# Mutations in an antibody Fv modelled against a bacterial plasmid stabilization protein

Target, a bacterial plasmid stabilization protein or one domain of it: MITLLAKAERDLRRIGPGPQRGRILAGLRDLDAGSDNLDTKALVGSAPWLRLRVGDYRVLYRDTDSAAGVVHVITRIVHRRELDRAVTTLPEG

Starting Fv: VH: EVQLLESGGGLVQPGGSLRLTCATSGFTSSHTVMSWVRQAPGKGLEWVSSYRQSSGSTYYADSVKGRFTISRDNSKSTLSLHMNSLRAEDSALYFCAKLDSGPKKNSFKSSWGQGTLVTVSS VL: DIQMTQSPSTLSASVGDRVTITCRASQSVYTLLAWYQQKPGKAPKLLIYTARRLQSGVPSRFSGSGSGTEFTLTISSLQPDDFATYYCQHLLRFPPTFGQGTKVEIK

The site comprised target strand residues 1–4, 62, 64, 65, 70, 71 and 73, helical Glu9 and Asp32, and loop residues 5, 49, 66–69, 91 and 93. All structures and outcomes were computed, not measured.

Chains are numbered sequentially. Antibody residues are labelled heavy or light, and unlabelled residues belong to the target. Each step was compared with the parent sequence, the best design up to that point.

## Step 1: heavy Asn106→His + light Phe94→Gly

These CDR-H3 and CDR-L3 residues had no assignable contacts, because the starting Fv could not be placed reliably on the target. The variant's predicted affinity came out behind that of the parent sequence. Its placement was also uncertain, so contacts offered no explanation.

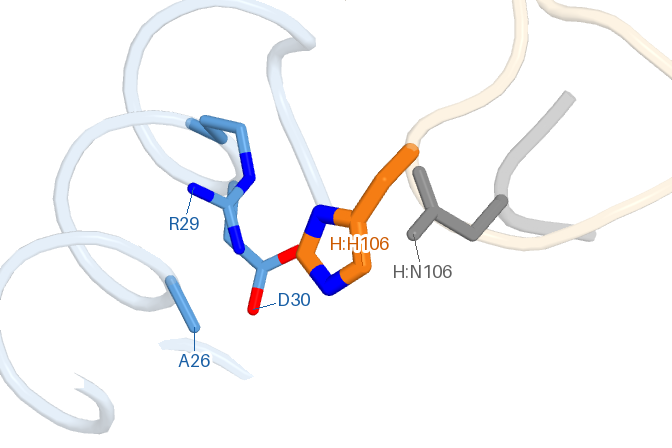
Heavy Asn106→His with target Ala26, Arg29 and Asp30, the old binder superposed on the new pose (old side chain gray, new orange, target blue). The close-ups each come from a single predicted structure, whose polar contacts are dashed; the text counts only contacts that most of the models share.

## Step 2: heavy Asn106→Arg + light Leu91→Glu

Opposite charges were introduced in CDR-H3 and CDR-L3, at residues with no established partners. The prediction was that this variant may well bind less tightly than the parent sequence. No dependable binding mode emerged to show why.

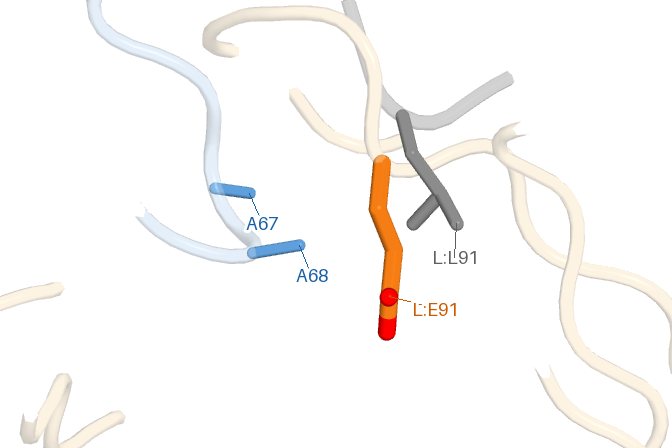
Light Leu91→Glu with target Ala67 and Ala68.

## Step 3: heavy Tyr59→Lys + light Thr31→Leu

The replaced residues, in CDR-H2 and CDR-L1, likewise lacked defined contacts. Modelling indicated essentially unaltered binding. The orientation remained unresolved, and the parent sequence was retained.

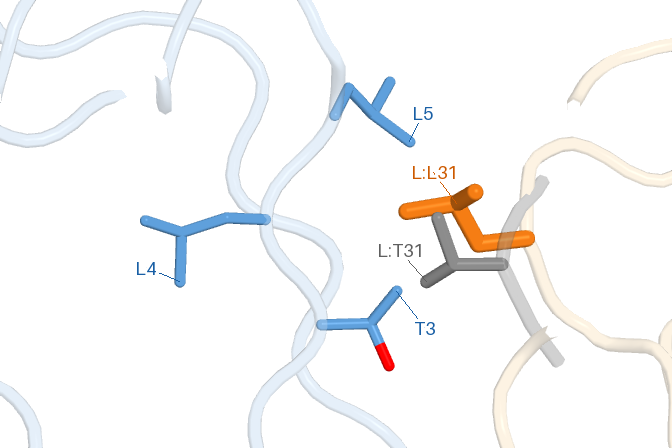
Light Thr31→Leu with target Thr3, Leu4 and Leu5.

## Step 4: light Tyr30→Val + light Leu91→Trp

One side chain shrank in CDR-L1 and another grew in CDR-L3, neither having known partners. The resulting Fv was predicted to be a looser binder than the parent sequence. It too lacked a trustworthy placement, leaving the cause unknown.

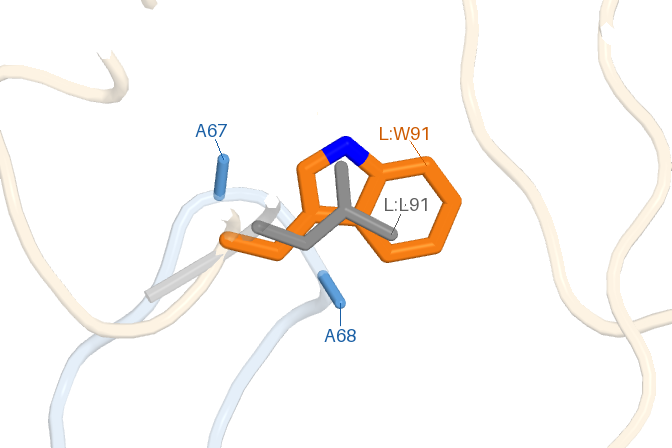
Light Leu91→Trp with target Ala67 and Ala68.

## Step 5: heavy His31→Arg + heavy Ser101→Asn

Neither original residue, in CDR-H1 and CDR-H3, had an identifiable contact. Predicted affinity came out ahead, and this variant became the parent sequence.

A defined interface appeared. Heavy Arg31 formed a salt bridge with Asp32 and hydrogen-bonded to its backbone, while heavy Asn101 lay against Met1 and hydrogen-bonded to the Ala68 backbone. These directional interactions plausibly fixed the orientation.

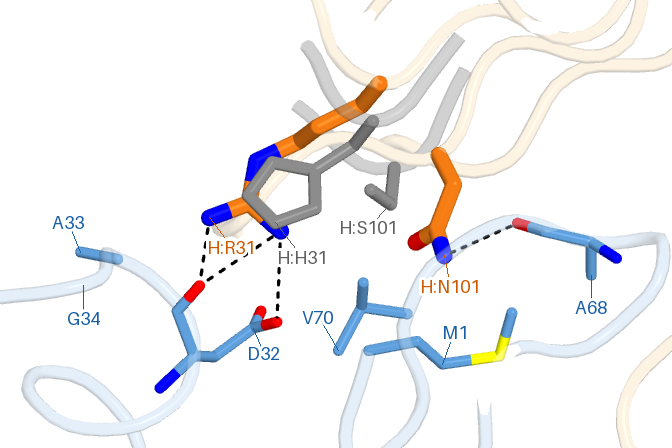
Heavy His31→Arg + heavy Ser101→Asn with target Met1, Asp32 and Ala68.

## Step 6: heavy Arg31→Gly + light Leu92→Ser

Heavy Arg31 had paired with Asp32, and light Leu92 in CDR-L3 had grazed residues 64–67. By prediction, the variant may well bind less tightly than the parent sequence. Its placement became uncertain, perhaps because glycine could not supply the salt bridge, although the smaller light Ser92 may have contributed.

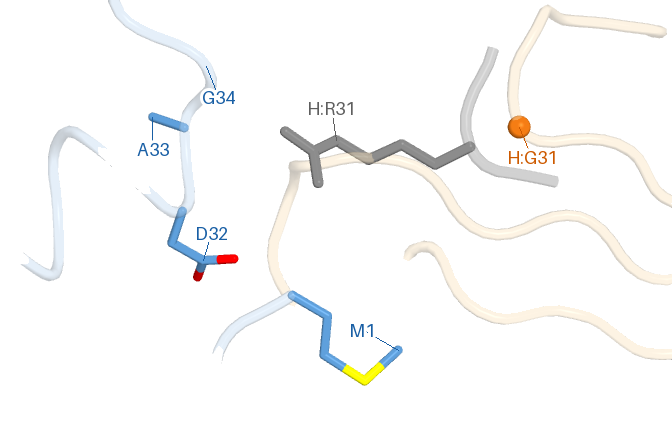
Heavy Arg31→Gly with target Met1, Asp32 and Ala33.

## Step 7: light Arg52→Ile + light Phe94→Leu

Light Arg52 in CDR-L2 had formed a salt bridge with Glu9, and light Phe94 had rested on Ala67. Modelling indicated impaired binding. The complex was no longer well defined, possibly because a charge pair and an aromatic surface were removed together.

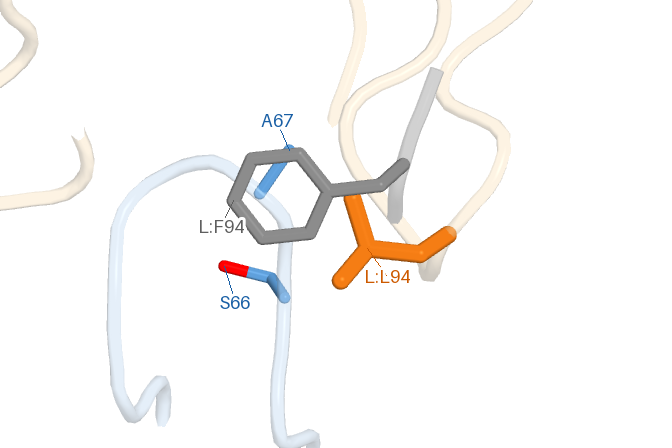
Light Phe94→Leu with target Ser66 and Ala67.

## Step 8: heavy Asn101→Ser + heavy Phe108→Asp

Both CDR-H3 residues had contacted Met1, and heavy Asn101 had also bonded to the Ala68 backbone. The resulting Fv was predicted to be about as tight a binder as the parent sequence, which was kept.

Heavy Ser101 retained Met1 without the hydrogen bond, and heavy Asp108 found no stable partner. Light Tyr30 left Val73, but heavy Val33 reached Ala68 and light Leu32 reached Met1, perhaps compensating. This tolerance suggested that heavy Arg31 had mattered more in step 5.

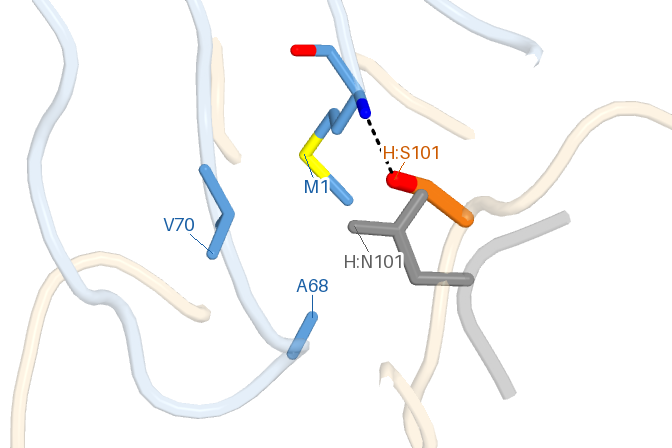
Heavy Asn101→Ser with target Met1, Ala68 and Val70.

## Step 9: light Thr31→Ile + light Leu91→Phe

Light Thr31 had hydrogen-bonded to Thr3. Light Leu91 had contacted Ala68 and bonded through its backbone to Ser66 and Ala67. Predicted affinity exceeded that of the parent sequence, and both mutations were carried forward.

Light Ile31 lay across Thr3 and Leu5, and light Phe91 kept the Ser66 bond and Ala68 contact. Light Tyr30 gained Trp49 and Arg62, while heavy Pro103 left Asp32 and Ala33. Broader nonpolar contact probably outweighed the lost interactions. Hydrophobicity alone was no guarantee, since light Leu31 and light Trp91 had brought no gain in earlier, poorly placed combinations.

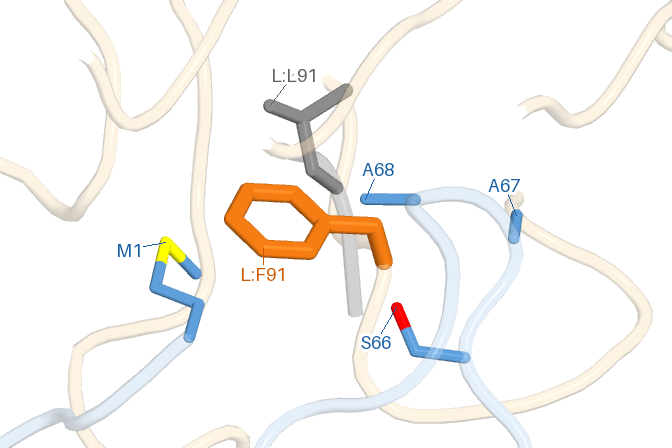
Light Leu91→Phe with target Ser66, Ala67 and Ala68.

## Step 10: heavy Arg31→Lys + light Phe94→Val

Heavy Arg31 had engaged Asp32, and light Phe94 had covered Ser66 and Ala67. The computed result suggested looser binding than for the parent sequence.

Heavy Lys31 preserved the salt bridge and backbone bond, but light Val94 contacted only Asp65. The heavy Asn101–Ala68, light Tyr30–Arg62 and light Arg52–Glu9 interactions disappeared. Reduced coverage of the loop was a plausible cause, though lysine was not excluded.

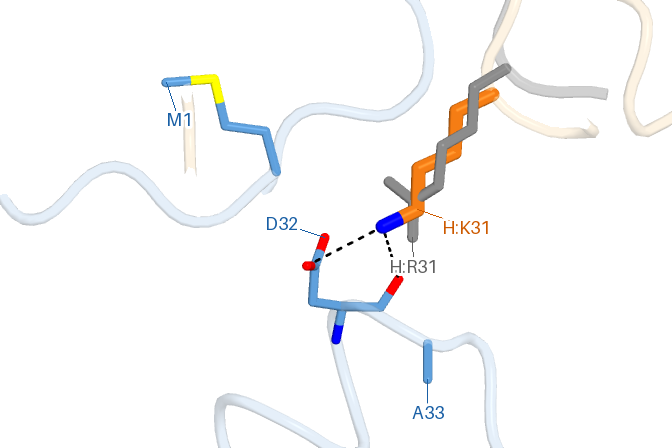
Heavy Arg31→Lys with target Met1, Asp32 and Ala33.

## Step 11: heavy Arg31→Tyr + heavy Asn101→Ser

Heavy Arg31 had bound Asp32, while heavy Asn101 had contacted Met1 and the backbones of Ala68 and Val70. Modelling indicated severely impaired binding.

Heavy Tyr31 only skimmed Asp32, Ala33 and Ala68, and heavy Ser101 kept just the Ala68 bond. Light Tyr30 lost Trp49, and light Phe91 lost its Ser66 bond while gaining Ala67. Because heavy Ser101 had been tolerated in step 8, the missing positive charge was the likelier cause.

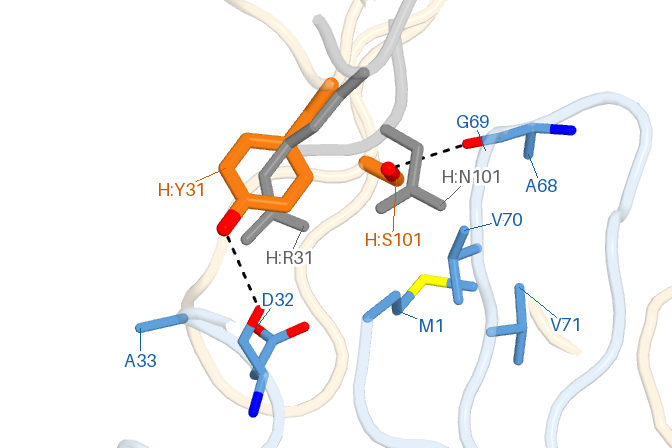
Heavy Arg31→Tyr + heavy Asn101→Ser with target Met1, Asp32, Ala68 and Val70.

## Step 12: light Phe91→Gln + light Leu92→Arg

Light Phe91 had engaged Ser66 and Ala68, and light Leu92 had leaned on Thr64. The resulting Fv was predicted to be a weaker binder than the parent sequence.

Light Gln91 kept those contacts and added a backbone bond with Ala67. Light Arg92 bonded to the Gly93 backbone but sat close to Arg62, and heavy Val33 lost Ala67. Repulsion between the arginines may have outweighed the added hydrogen bonds.

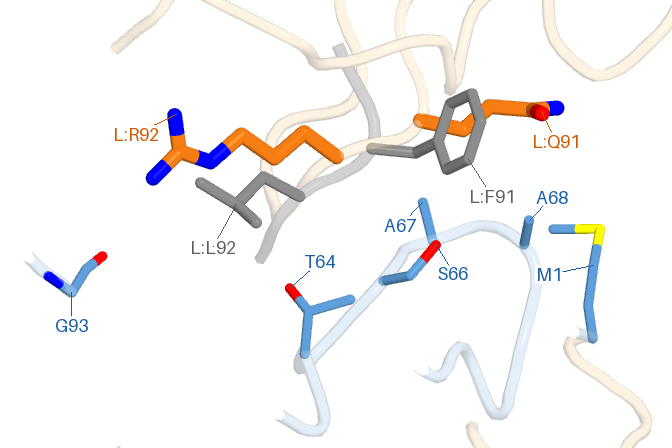
Light Phe91→Gln + light Leu92→Arg with target Thr64, Ser66, Ala68 and Gly93.

## Step 13: heavy Lys105→Tyr + light Arg93→Asp

Heavy Lys105 in CDR-H3 had no persistent contact, and light Arg93 in CDR-L3 had merely brushed Asp65 and Ser66. Predicted affinity came out far ahead, making this variant the parent sequence.

Heavy Tyr105 settled against Ile2 and Leu4. Neighboring heavy Asn106 now contacted Thr3, bonded backbone to backbone with Ile2 and hydrogen-bonded to the Leu4 backbone. Heavy Arg31 lost its backbone bond, and heavy Phe108 left Ala68. Since light Asp93 remained peripheral, the gain probably arose from the ring covering hydrophobic side chains and aligning CDR-H3 with the N-terminal strand, although neither mutation was tested separately.

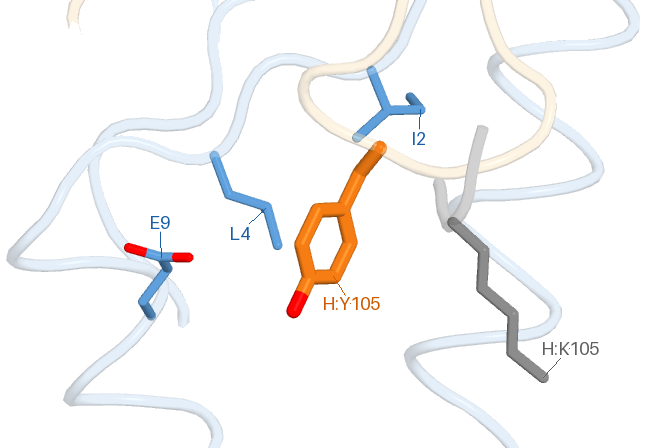
Heavy Lys105→Tyr with target Ile2, Leu4 and Glu9, the old binder superposed on the new pose.

## Step 14: heavy Ser50→Arg + light Leu92→Ala

Heavy Ser50 in CDR-H2 had made marginal contact with Ala67, and light Leu92 had held Thr64 through packing and a backbone bond. By prediction, this variant may well bind far less tightly than the parent sequence. No reliable placement survived. Arginine may have crowded the loop while alanine left Thr64 less covered.

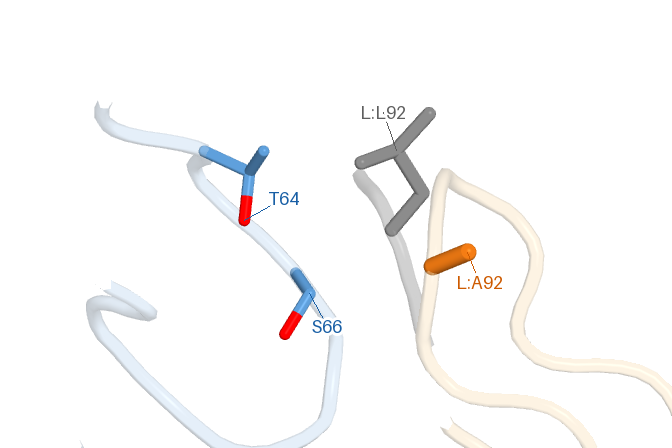
Light Leu92→Ala with target Thr64 and Ser66.

## Step 15: heavy Val33→Tyr + light Phe94→Val

Heavy Val33 in CDR-H1 had contacted Ala67, and light Phe94 had spanned Asp65 to Ala67. Modelling indicated greatly impaired binding.

Heavy Tyr33 covered residues 67–69 and bonded to the Val70 backbone, while light Val94 lost Asp65. Heavy Trp47, Ser50 and Tyr59 closed on Ala67, but light Phe91 left it, and heavy Asn106 no longer packed against Thr3 and Leu4. The altered fit around the loop may have compromised the grip on the strand.

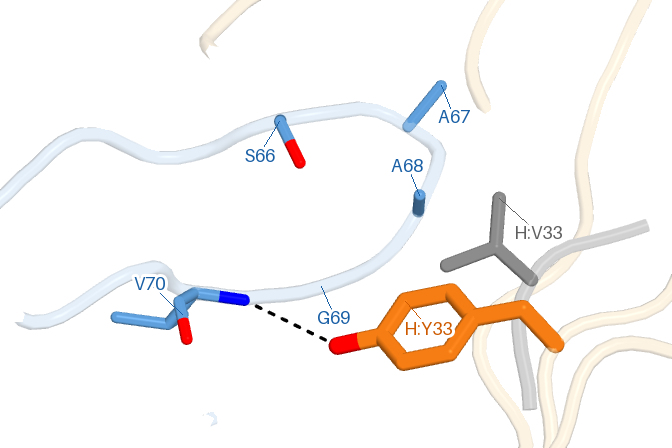
Heavy Val33→Tyr with target Ala67, Ala68, Gly69 and Val70.

## Step 16: heavy Tyr105→Val + light Phe94→Trp

Heavy Tyr105 had covered Ile2 and Leu4, and light Phe94 residues 65–67. The resulting Fv was predicted to be a looser binder than the parent sequence.

Both replacements kept these partners, and light Trp94 added hydrogen bonding to Asp65, but heavy Asn106 lost its packing against Leu4. The contacts explained little, although valine may have buried less of the strand.

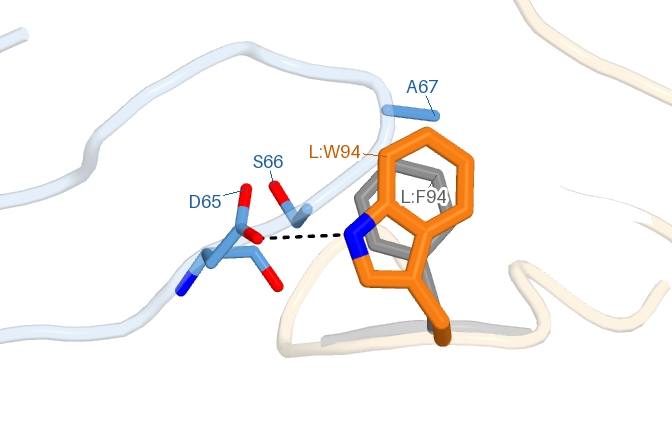
Light Phe94→Trp with target Asp65, Ser66 and Ala67.

## Step 17: heavy Ser50→Tyr + light Arg53→His

Heavy Ser50 had grazed Ala67, and light Arg53 in CDR-L2 had formed a salt bridge with Glu9. Predicted affinity fell far behind that of the parent sequence.

Heavy Tyr50 scarcely reached Ser66 and light His53 had no lasting partner, though heavy Tyr105 gained Leu12. Histidine, largely neutral, probably could not replace the charge pair. As in step 14, bulk at heavy position 50 may also have fitted poorly.

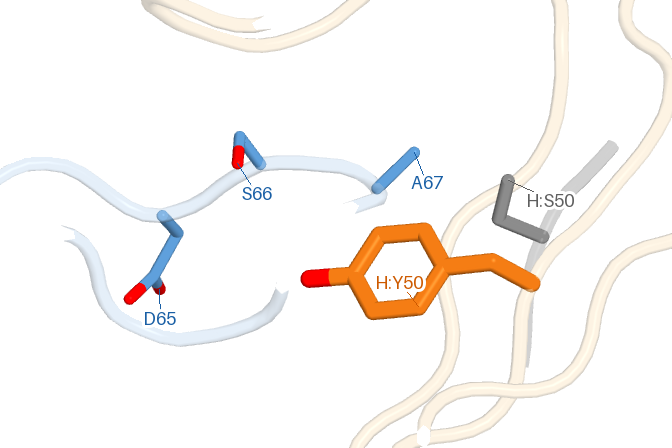
Heavy Ser50→Tyr with target Asp65, Ser66 and Ala67.

## Step 18: light Tyr30→Asp + light Leu32→Glu

In CDR-L1, light Tyr30 had nestled among Leu5, Trp49, Arg62, Val73 and Pro91, hydrogen-bonding to Arg62. Light Leu32 had contacted Thr3 and Val71. The computed result suggested much weaker binding than for the parent sequence. The placement became unreliable, probably because carboxylates are costly to bury against a largely nonpolar surface.

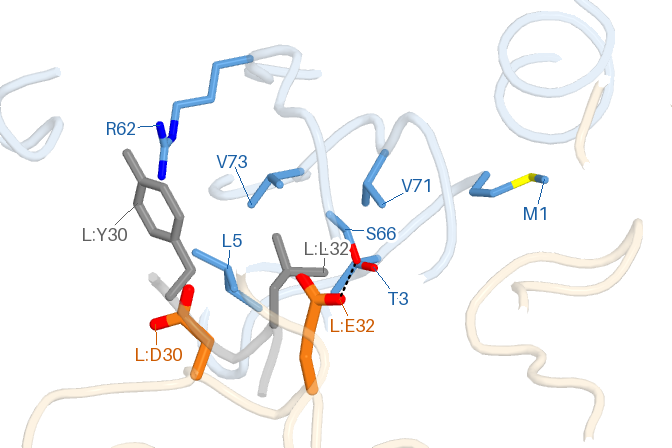
Light Tyr30→Asp + light Leu32→Glu with target Thr3, Leu5, Arg62, Val71 and Val73.

## Final design and preferences of the site

The best design came from step 13 and was predicted to bind far better than the starting Fv, with a well-defined interface. It carried heavy His31→Arg + Ser101→Asn + Lys105→Tyr and light Thr31→Ile + Leu91→Phe + Arg93→Asp.

Final Fv: VH: EVQLLESGGGLVQPGGSLRLTCATSGFTSSRTVMSWVRQAPGKGLEWVSSYRQSSGSTYYADSVKGRFTISRDNSKSTLSLHMNSLRAEDSALYFCAKLDNGPKYNSFKSSWGQGTLVTVSS VL: DIQMTQSPSTLSASVGDRVTITCRASQSVYILLAWYQQKPGKAPKLLIYTARRLQSGVPSRFSGSGSGTEFTLTISSLQPDDFATYYCQHFLDFPPTFGQGTKVEIK

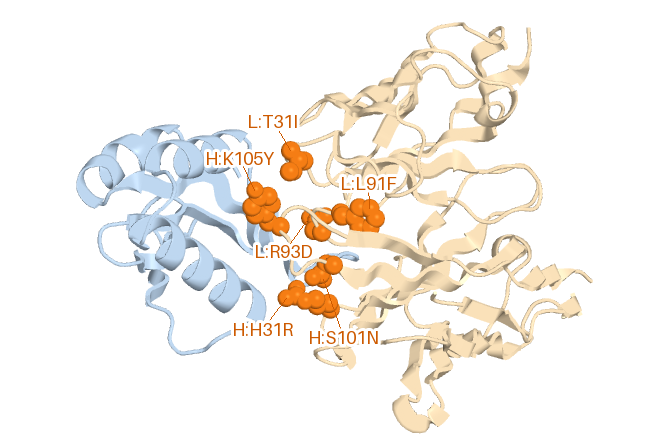
The final complex, with the target pale blue, the binder pale orange and side chains differing from the start as orange spheres.

Because mutations were paired, individual preferences remain inferences. The predictions favored hydrophobic coverage of the N-terminal strand and adjoining surface: an aromatic ring at heavy 105 over Ile2 and Leu4, heavy Asn106 bonding along the backbone, and light Tyr30, Ile31 and Leu32 over the patch around Thr3, Leu5 and Val71. Around residues 64–68, they favored phenylalanine at light 91 and 94, leucine at light 92 and small side chains at heavy 33 and 50. Positive charges suited the acidic residues, with heavy Arg31 at Asp32, light Arg52 and Arg53 at Glu9, and heavy Arg52 at Asp65, though the last was never varied. Heavy 101 and 108 appeared more tolerant.

The predictions disfavored removing the salt bridges to Asp32 or Glu9, placing acids on the nonpolar patch, bringing a positive charge near Arg62, and adding bulk beside Ala67 at heavy 33 or 50.